# Fitting a minibinder to a ubiquitin-like domain

The surface we're looking at combines an exposed strand, a protruding loop and one face of a helix, with hydrophobic side chains in the middle and charged ones around the rim. It belongs to a ubiquitin-like domain-containing protein from Eubacteriales, and a 69-residue minibinder was modelled over it. Every structure and binding outcome here was computed, and none came from an assay.

Here is the target: METKLLITLDIASISQSFEVLVPDFLKVKELIPLFVKIAEELSGKMYQSSGTEFLCSCAENTLLDANSTLGEYHIKNGDRFILL

And the starting binder: MKKDNKPIIDFEDPKGAILLKEYAKLIKNTNYSKEELEYLYERFEKQFDQDDPLVKKILKVLKEKIEAQ

The two are predicted to dock like this:
């Protein structure tokens, strides 16, 4: 079956979080602009993109590499990530 | 605001998925190698519903970029 990952996405600057089903084959550099779009559209436009966002894994307390996919990180359903 | 209702955001929402529309814009404006484009085409073709008009659009854009290489 398809390998989608359910994650919790925390948008630190506006203290809001969203649950996202993410394909495991997209690179972090591709996911970041998509997550920015989520933040902009679903926060009622409270979110203002800096153009320099990055993604951090809460479980590992580390930045995700832009050229890696989430599938490469052995993500468990429900893992929490922060968009900074 | 309304914190209690956290809808699950899904790439495959058939009613005009916000993420698929944004991804289509992303691939039009991103410089990929031919190998990267072929990989993305194969993964989208295998993992997404090819009857979805947005998925068809993404596959068409990827194919056009592959052929432009």
């Amino acid at each position: 079956m398809e390998t989608k990952l359910l994650i919790t996405l925390d948008i630190a600057s506006i203290s809001q979080s969203f649950e996202v089903l993410v394909p495991d084959f997209l690179k972090v550099k591709e996911l970041i602009p998509l997550f920015v779009k989520i933040a902009e559209e679903l926060s009622g436009k409270m979110y203002q993109s800096s153009g320099t966002e990055f993604l951090c894994s809460c479980a590992e307390n580390t930045l995700l590499d832009a050229n890696s996919t989430l599938g490469e990180y052995h993500i468990k359903n429900g893992d929490r990530f922060i968009l900074l | 605001m309304k914190k209690d209702n956290k809808p699950i955001i899904d790439f495959e929402d058939p009613k005009g998925a916000i993420l698929l529309k944004e991804y289509a814009k992303l691939i039009k404006n991103t410089n990929y190698s031919k190998e990267e484009l072929e990989y993305l085409y194969e993964r989208f073709e295998k993992q997404f519903d090819q009857d979805d008009p947005l998925v068809k659009k993404i596959l068409k854009v990827l194919k056009e970029k592959i052929e432009a290489q």

At the outset, binder Ile9 made backbone hydrogen bonds with the target's strand. The binder's first helix covered target Leu34 and Ile38, while its second gathered around target Phe25. Each step edited the best design so far, which I'll call the parent sequence.

## 1. Pro7Lys/Tyr32Ser/Leu40Arg

First came Pro7Lys/Tyr32Ser/Leu40Arg. Predicted affinity worsened, and the edits were dropped. Pro7 had only grazed the target, but Tyr32 had hydrogen-bonded to its Glu30 and Leu40 had rested against its Phe25. The variant couldn't be placed reliably, so losing those contacts is only a plausible explanation.

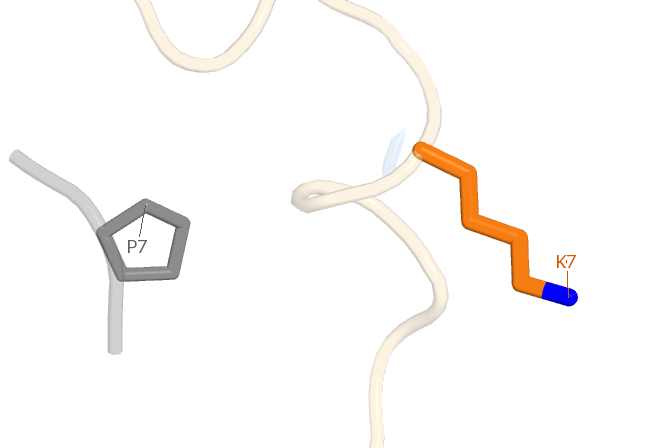
Pro7Lys overlaid on the earlier pose, old side chain gray and new orange, with no target residue (otherwise blue) near enough to draw. In every panel, a dashed line is a polar contact in that particular model; a bond that most other predictions lack is treated as absent in the text.

## 2. Glu36Val

For Glu36Val, expected binding was far weaker than the parent sequence's. Glu36, in the second helix, had formed a salt bridge with target Lys27. Valine cannot do that and also suits helices poorly, either of which might explain why no dependable complex emerged.

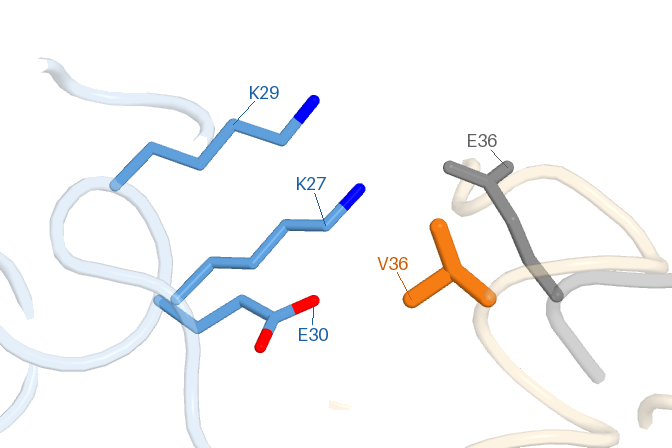
Glu36Val beside target Lys27, Lys29 and Glu30.

## 3. Ile18Phe

Let's talk about Ile18Phe. It helped predicted binding and entered the parent sequence. From the first helix, isoleucine had touched target Lys37 and Glu41. Phenylalanine kept both and reached target Ile38 too, suggesting that the larger ring covered more hydrophobic surface.

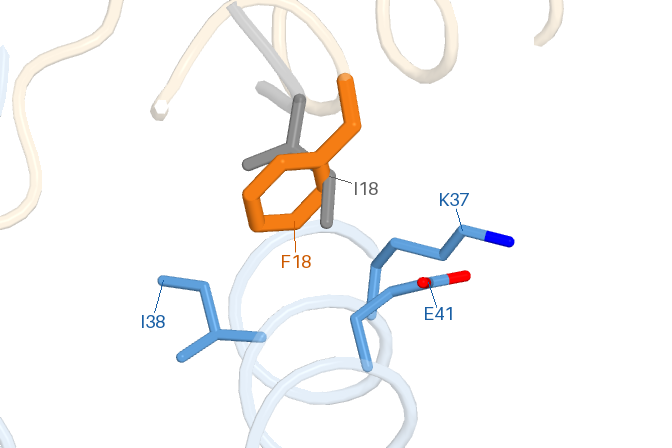
Ile18Phe with target Lys37, Ile38 and Glu41.

## 4. Lys6Leu/Leu40Phe/Phe44Tyr

Basically, Lys6Leu/Leu40Phe/Phe44Tyr pushed modelled binding sharply downward. Lys6 had touched target Glu19, while Leu40 and Phe44 had both met target Phe25. Extra bulk may have crowded that ring, but without a trustworthy pose we can't assign blame.

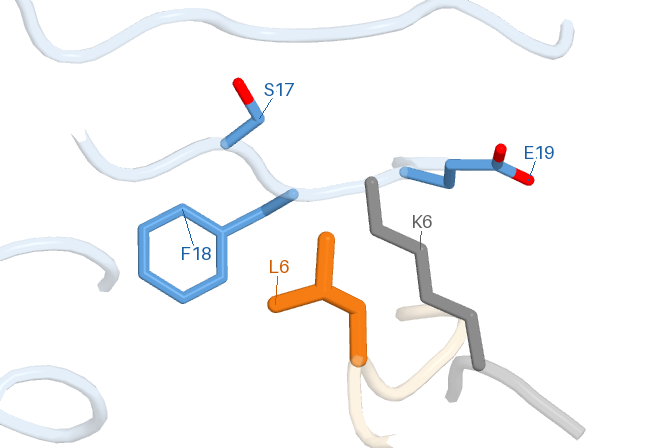
Lys6Leu near target Ser17, Phe18 and Glu19.

## 5. Tyr32Glu/Arg43Lys

The Tyr32Glu/Arg43Lys change helped computed binding, and both edits were kept. Loop position 32 traded its hydrogen bond to target Glu30 for salt bridges with target Lys27 and Lys29. Position 43 stayed against target Phe25 but lost its bridge to target Asp24. Perhaps the new charge pairs outweighed both the losses and any repulsion from Glu30.

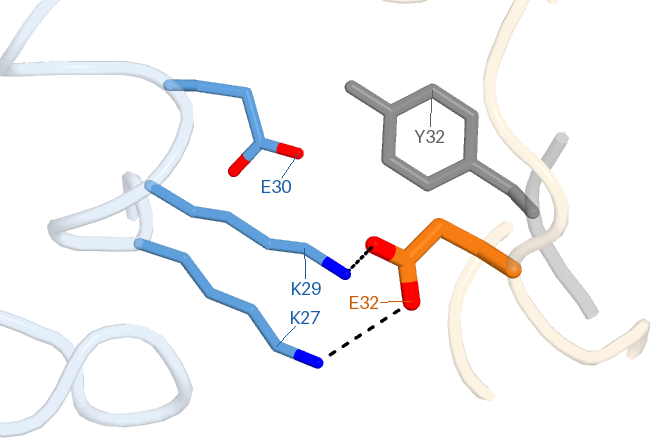
Tyr32Glu with target Lys27, Lys29 and Glu30.

## 6. Phe11Leu/Gln47His

Introducing Phe11Leu/Gln47His brought a large decline in predicted binding. Phe11 had reached from its loop to target Pro23, Leu26 and Leu34, and Gln47 had met target Thr3 and Phe25. Leucine may have underfilled the ring's space, though the pose was uncertain and histidine could also have contributed.

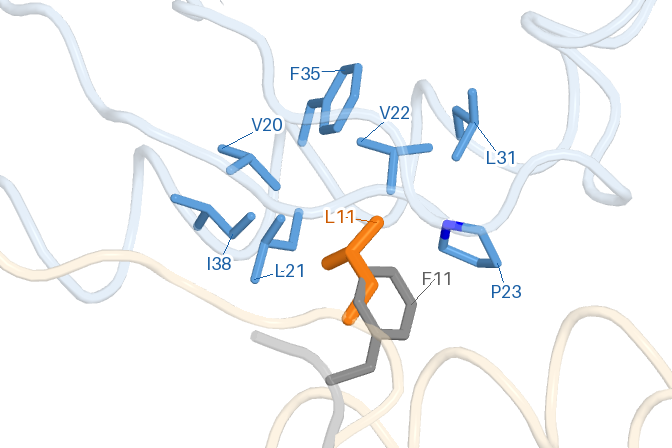
Phe11Leu with target residues including Val20, Leu21, Pro23 and Ile38.

## 7. Lys2Pro/Tyr23Phe/Leu40Tyr

Next came Lys2Pro/Tyr23Phe/Leu40Tyr. Predicted affinity improved, and all three edits joined the parent sequence. Position 2 had no lasting target contact either way, and Phe23 kept tyrosine's neighbours, target Leu26, Glu30 and Leu34.

The visible gain was at position 40. Leucine had touched only target Phe25, whereas tyrosine also reached target Leu26 and hydrogen-bonded to target Glu30 and the Lys27 backbone. Nearby, binder Tyr39 bonded to the target's Phe25 backbone, and binder Glu36 picked up target Lys29 as Glu32 lost its bridges. A ring with a polar tip plausibly suited this partly polar edge, although Tyr40 wasn't tested alone.

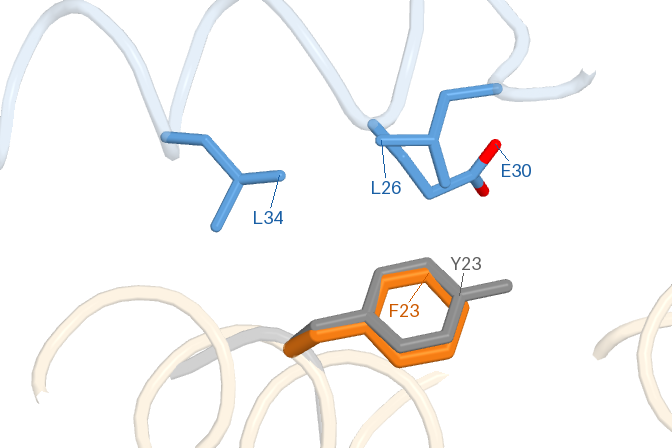
Tyr23Phe against target Leu26, Glu30 and Leu34.

## 8. Lys3Asn/Ile8Thr/Leu26Met

For Lys3Asn/Ile8Thr/Leu26Met, expected binding was about level with the parent sequence, which stayed. Position 3 made no steady contact. Thr8 lost isoleucine's contact with target Leu6, while Met26 added one with target Glu30, so small effects may have cancelled.

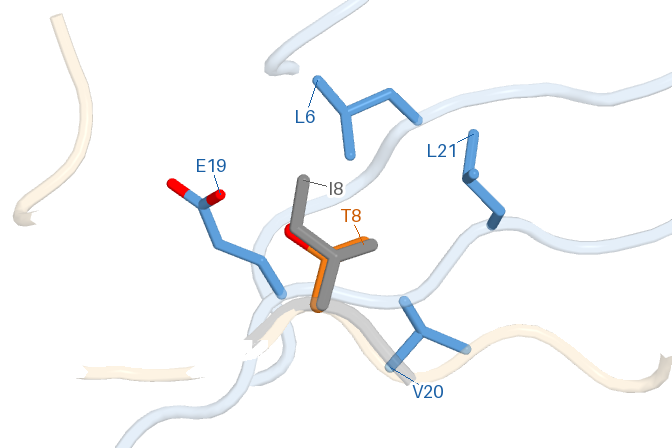
Ile8Thr near target Leu6, Glu19 and Leu21.

## 9. Glu12Asp/Leu19Met/Lys43Arg

Let's turn to Glu12Asp/Leu19Met/Lys43Arg. It hurt predicted binding. The shorter Asp12 kept the salt bridge to target Lys4, but no longer lay against that residue and sat near the like-charged target Glu2. That may have been the cost, since Met19 and Arg43 retained their predecessors' partners.

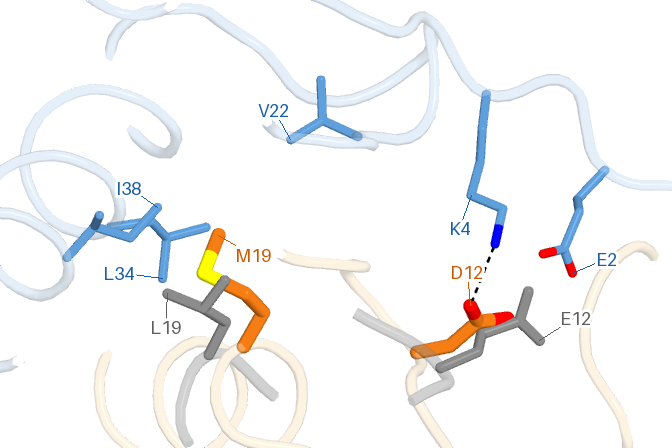
Leu19Met and Glu12Asp with target Glu2, Lys4, Leu34 and Ile38.

## 10. Glu22Gln/Leu26Phe/Phe44Arg

Glu22Gln/Leu26Phe/Phe44Arg drove computed binding steeply downward. Binder Glu22 and Leu26 had lain along the target's helix at Leu34, and Phe44 against target Phe25. Added bulk at 26 or charge at 44 could have disturbed that fit, but no reliable pose was available to check.

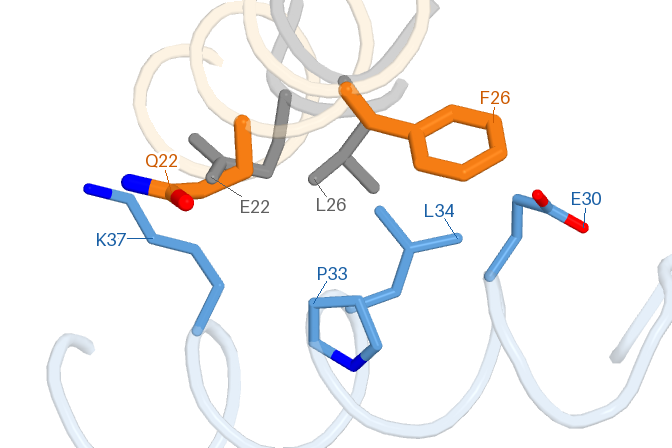
Leu26Phe and Glu22Gln overlaid on the earlier pose, with target Glu30, Pro33, Leu34 and Lys37.

## 11. Tyr39Trp/Gln47Ala

The Tyr39Trp/Gln47Ala change hurt modelled binding. Both second-helix positions still touched target Phe25, and tryptophan reached target Thr69. However, Tyr39's hydrogen bond to the target backbone disappeared, as did Gln47's to target Thr3. Apparently, a bigger ring couldn't repay those bonds.

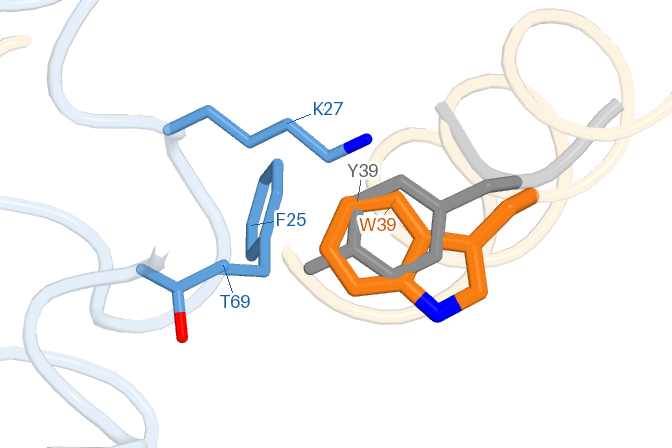
Tyr39Trp with target Phe25, Lys27 and Thr69.

## 12. Phe23Asn/Lys43Leu

With Phe23Asn/Lys43Leu, what we got was a steep decline in predicted binding. Phe23 had covered target Leu26 and Leu34, and Lys43 had flanked target Phe25. Small, polar asparagine was probably a poor partner for those leucines, although the variant's placement remained unresolved.

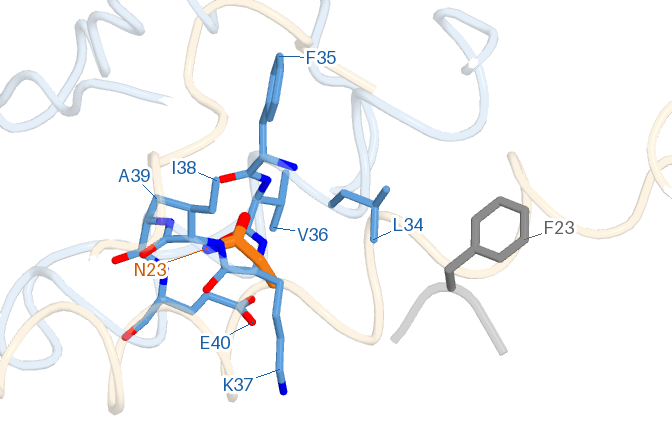
Phe23Asn overlaid on the earlier pose, with target residues Leu34 through Glu40.

## 13. Ile8Val/Lys43Arg/Gln50Val

Then came Ile8Val/Lys43Arg/Gln50Val. Predicted affinity was roughly maintained, and the parent sequence stood. Val8 lost touch with target Leu6, Arg43 stayed on target Phe25, and position 50 had no regular partner. As in step 8, the Leu6 contact looked dispensable.

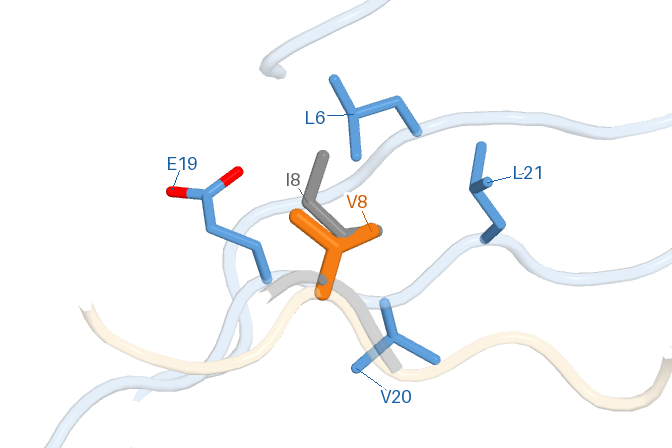
Ile8Val near target Leu6, Glu19 and Leu21.

## 14. Phe23Gln/Phe48Tyr

For Phe23Gln/Phe48Tyr, expected binding fell far below the parent sequence's, with no convincing pose. Both edits added polarity at hydrophobic contacts: position 23 had faced the target's leucines, and loop position 48 its Pro23 and Phe25. Burying either polar group may have been costly.

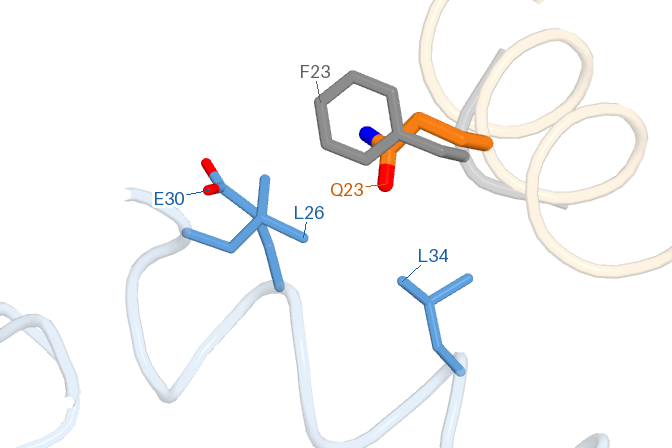
Phe23Gln with target Leu26, Glu30 and Leu34.

## 15. Ile8Lys/Tyr40Met/Phe48Leu

Let's consider Ile8Lys/Tyr40Met/Phe48Leu. It badly hurt predicted binding and left the pose in doubt. Ile8, which had lain on the target's strand, became charged, and two rings around target Phe25 vanished. Methionine also cannot reproduce Tyr40's hydrogen bonds, so several causes were possible.

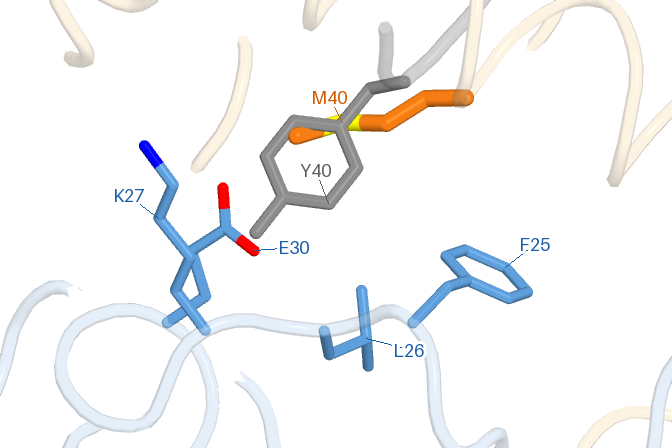
Tyr40Met with target Phe25, Leu26, Lys27 and Glu30.

## 16. Glu12Gly/Phe23Tyr

Basically, Glu12Gly/Phe23Tyr sent modelled binding a long way down. Glycine gave up the salt bridge to target Lys4, Tyr23 lost contact with target Glu30, and binder Tyr39 lost its bond to the target backbone. Since earlier parent sequences had accommodated Tyr23, I'd suspect the glycine, which may also have loosened its loop.

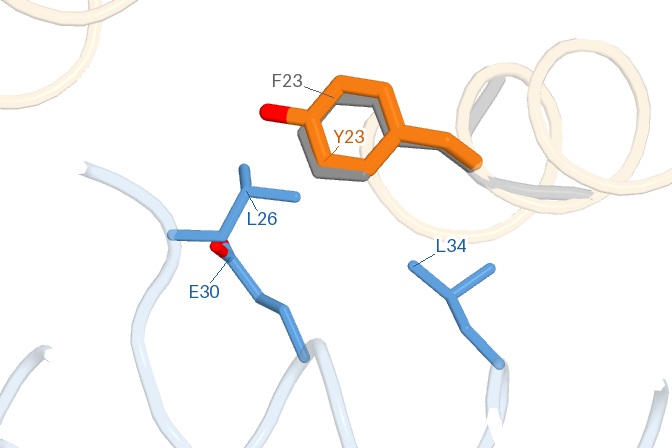
Phe23Tyr with target Leu26, Glu30 and Leu34.

## 17. Tyr40Leu/Phe44Leu/Phe48Tyr

The Tyr40Leu/Phe44Leu/Phe48Tyr change greatly hurt computed binding. All three original rings had touched target Phe25, and the variant found no clear pose. Leu40 had served earlier, but alongside Phe44 and Phe48, so altering the whole cluster was perhaps too much.

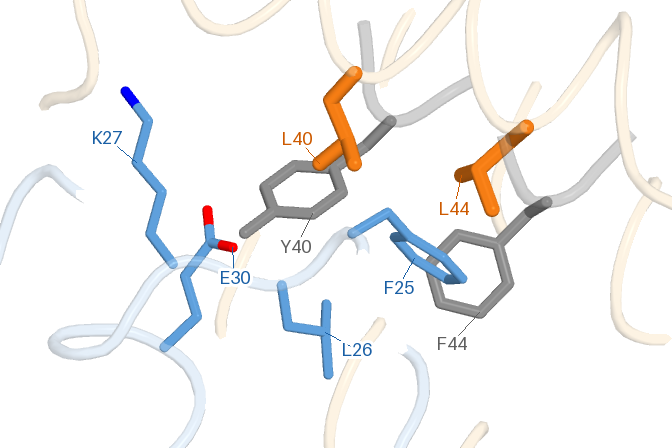
Tyr40Leu and Phe44Leu with target Phe25, Leu26, Lys27 and Glu30.

## 18. Glu36Ala

Introducing Glu36Ala gave a large drop in predicted binding. Glu36's salt bridges to target Lys27 and Lys29 were lost, and although binder Glu32 took up both lysines, that didn't compensate. Alanine suits helices well, so together with step 2 this pointed to a need for negative charge at this particular position.

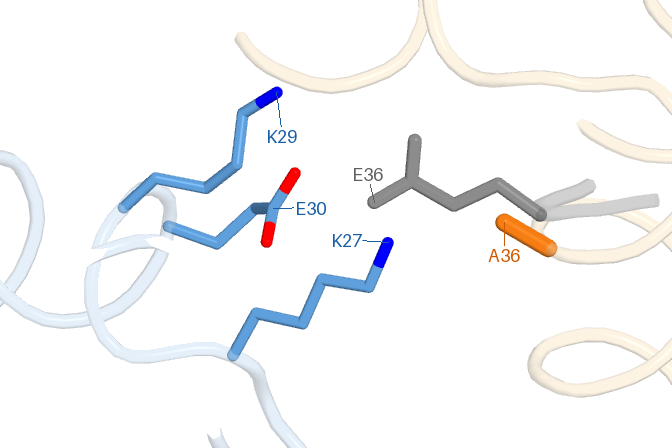
Glu36Ala beside target Lys27, Lys29 and Glu30.

## 19. Lys43Phe/Gln47Ser

Next was Lys43Phe/Gln47Ser. Predicted affinity worsened greatly. Both original residues had flanked target Phe25, with Gln47 also hydrogen-bonding to target Thr3. Serine may have been too short or phenylalanine too bulky, but the complex was too uncertain to tell.

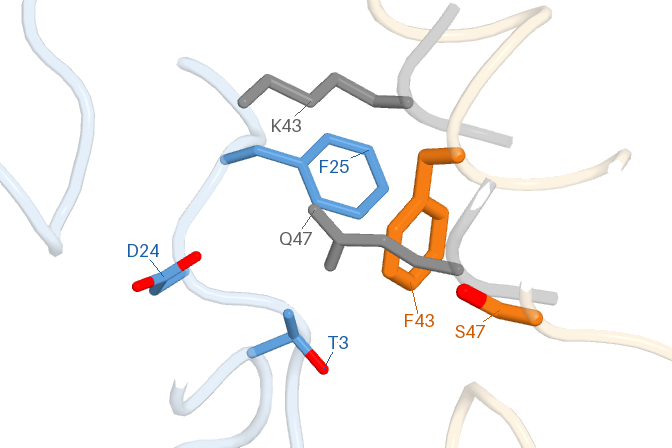
Gln47Ser and Lys43Phe with target Thr3, Asp24 and Phe25.

## What this target wants

The best design came from step 7 and carried Lys2Pro/Ile18Phe/Tyr23Phe/Tyr32Glu/Leu40Tyr/Arg43Lys. Its predicted binding was far better than the starting binder's.

Here is its sequence: MPKDNKPIIDFEDPKGAFLLKEFAKLIKNTNESKEELEYYYEKFEKQFDQDDPLVKKILKVLKEKIEAQ

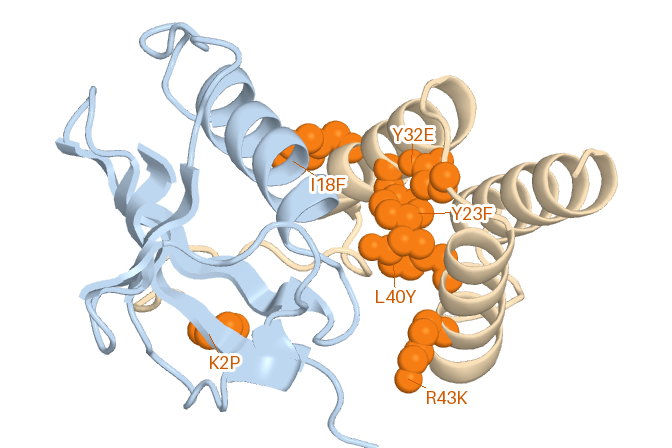
The final complex, target pale blue and binder pale orange, with side chains that differ from the start as orange spheres.

So what do the predictions favor? The clearest evidence, from single edits, supports glutamate at binder position 36, facing target Lys27 and Lys29, and phenylalanine at 18, reaching target Ile38.

The rest is inferred from combined edits and contacts. The predictions favor binder Phe11 and Phe23 over target Leu26 and Leu34, and an aromatic cluster of Tyr39, Tyr40, Phe44 and Phe48 around target Phe25, with both tyrosines and Gln47 supplying hydrogen bonds. They also favor binder Glu12 beside target Lys4, and lysine or arginine at 43. Binder Ile9 paired with the target's strand but was never edited, while neighbouring position 8 tolerated smaller side chains.

As for what to avoid, the predictions argue against removing the acids at 12 and 36, shrinking the central rings or making them more polar without a hydrogen-bond partner, and trading hydrogen bonds for bulk.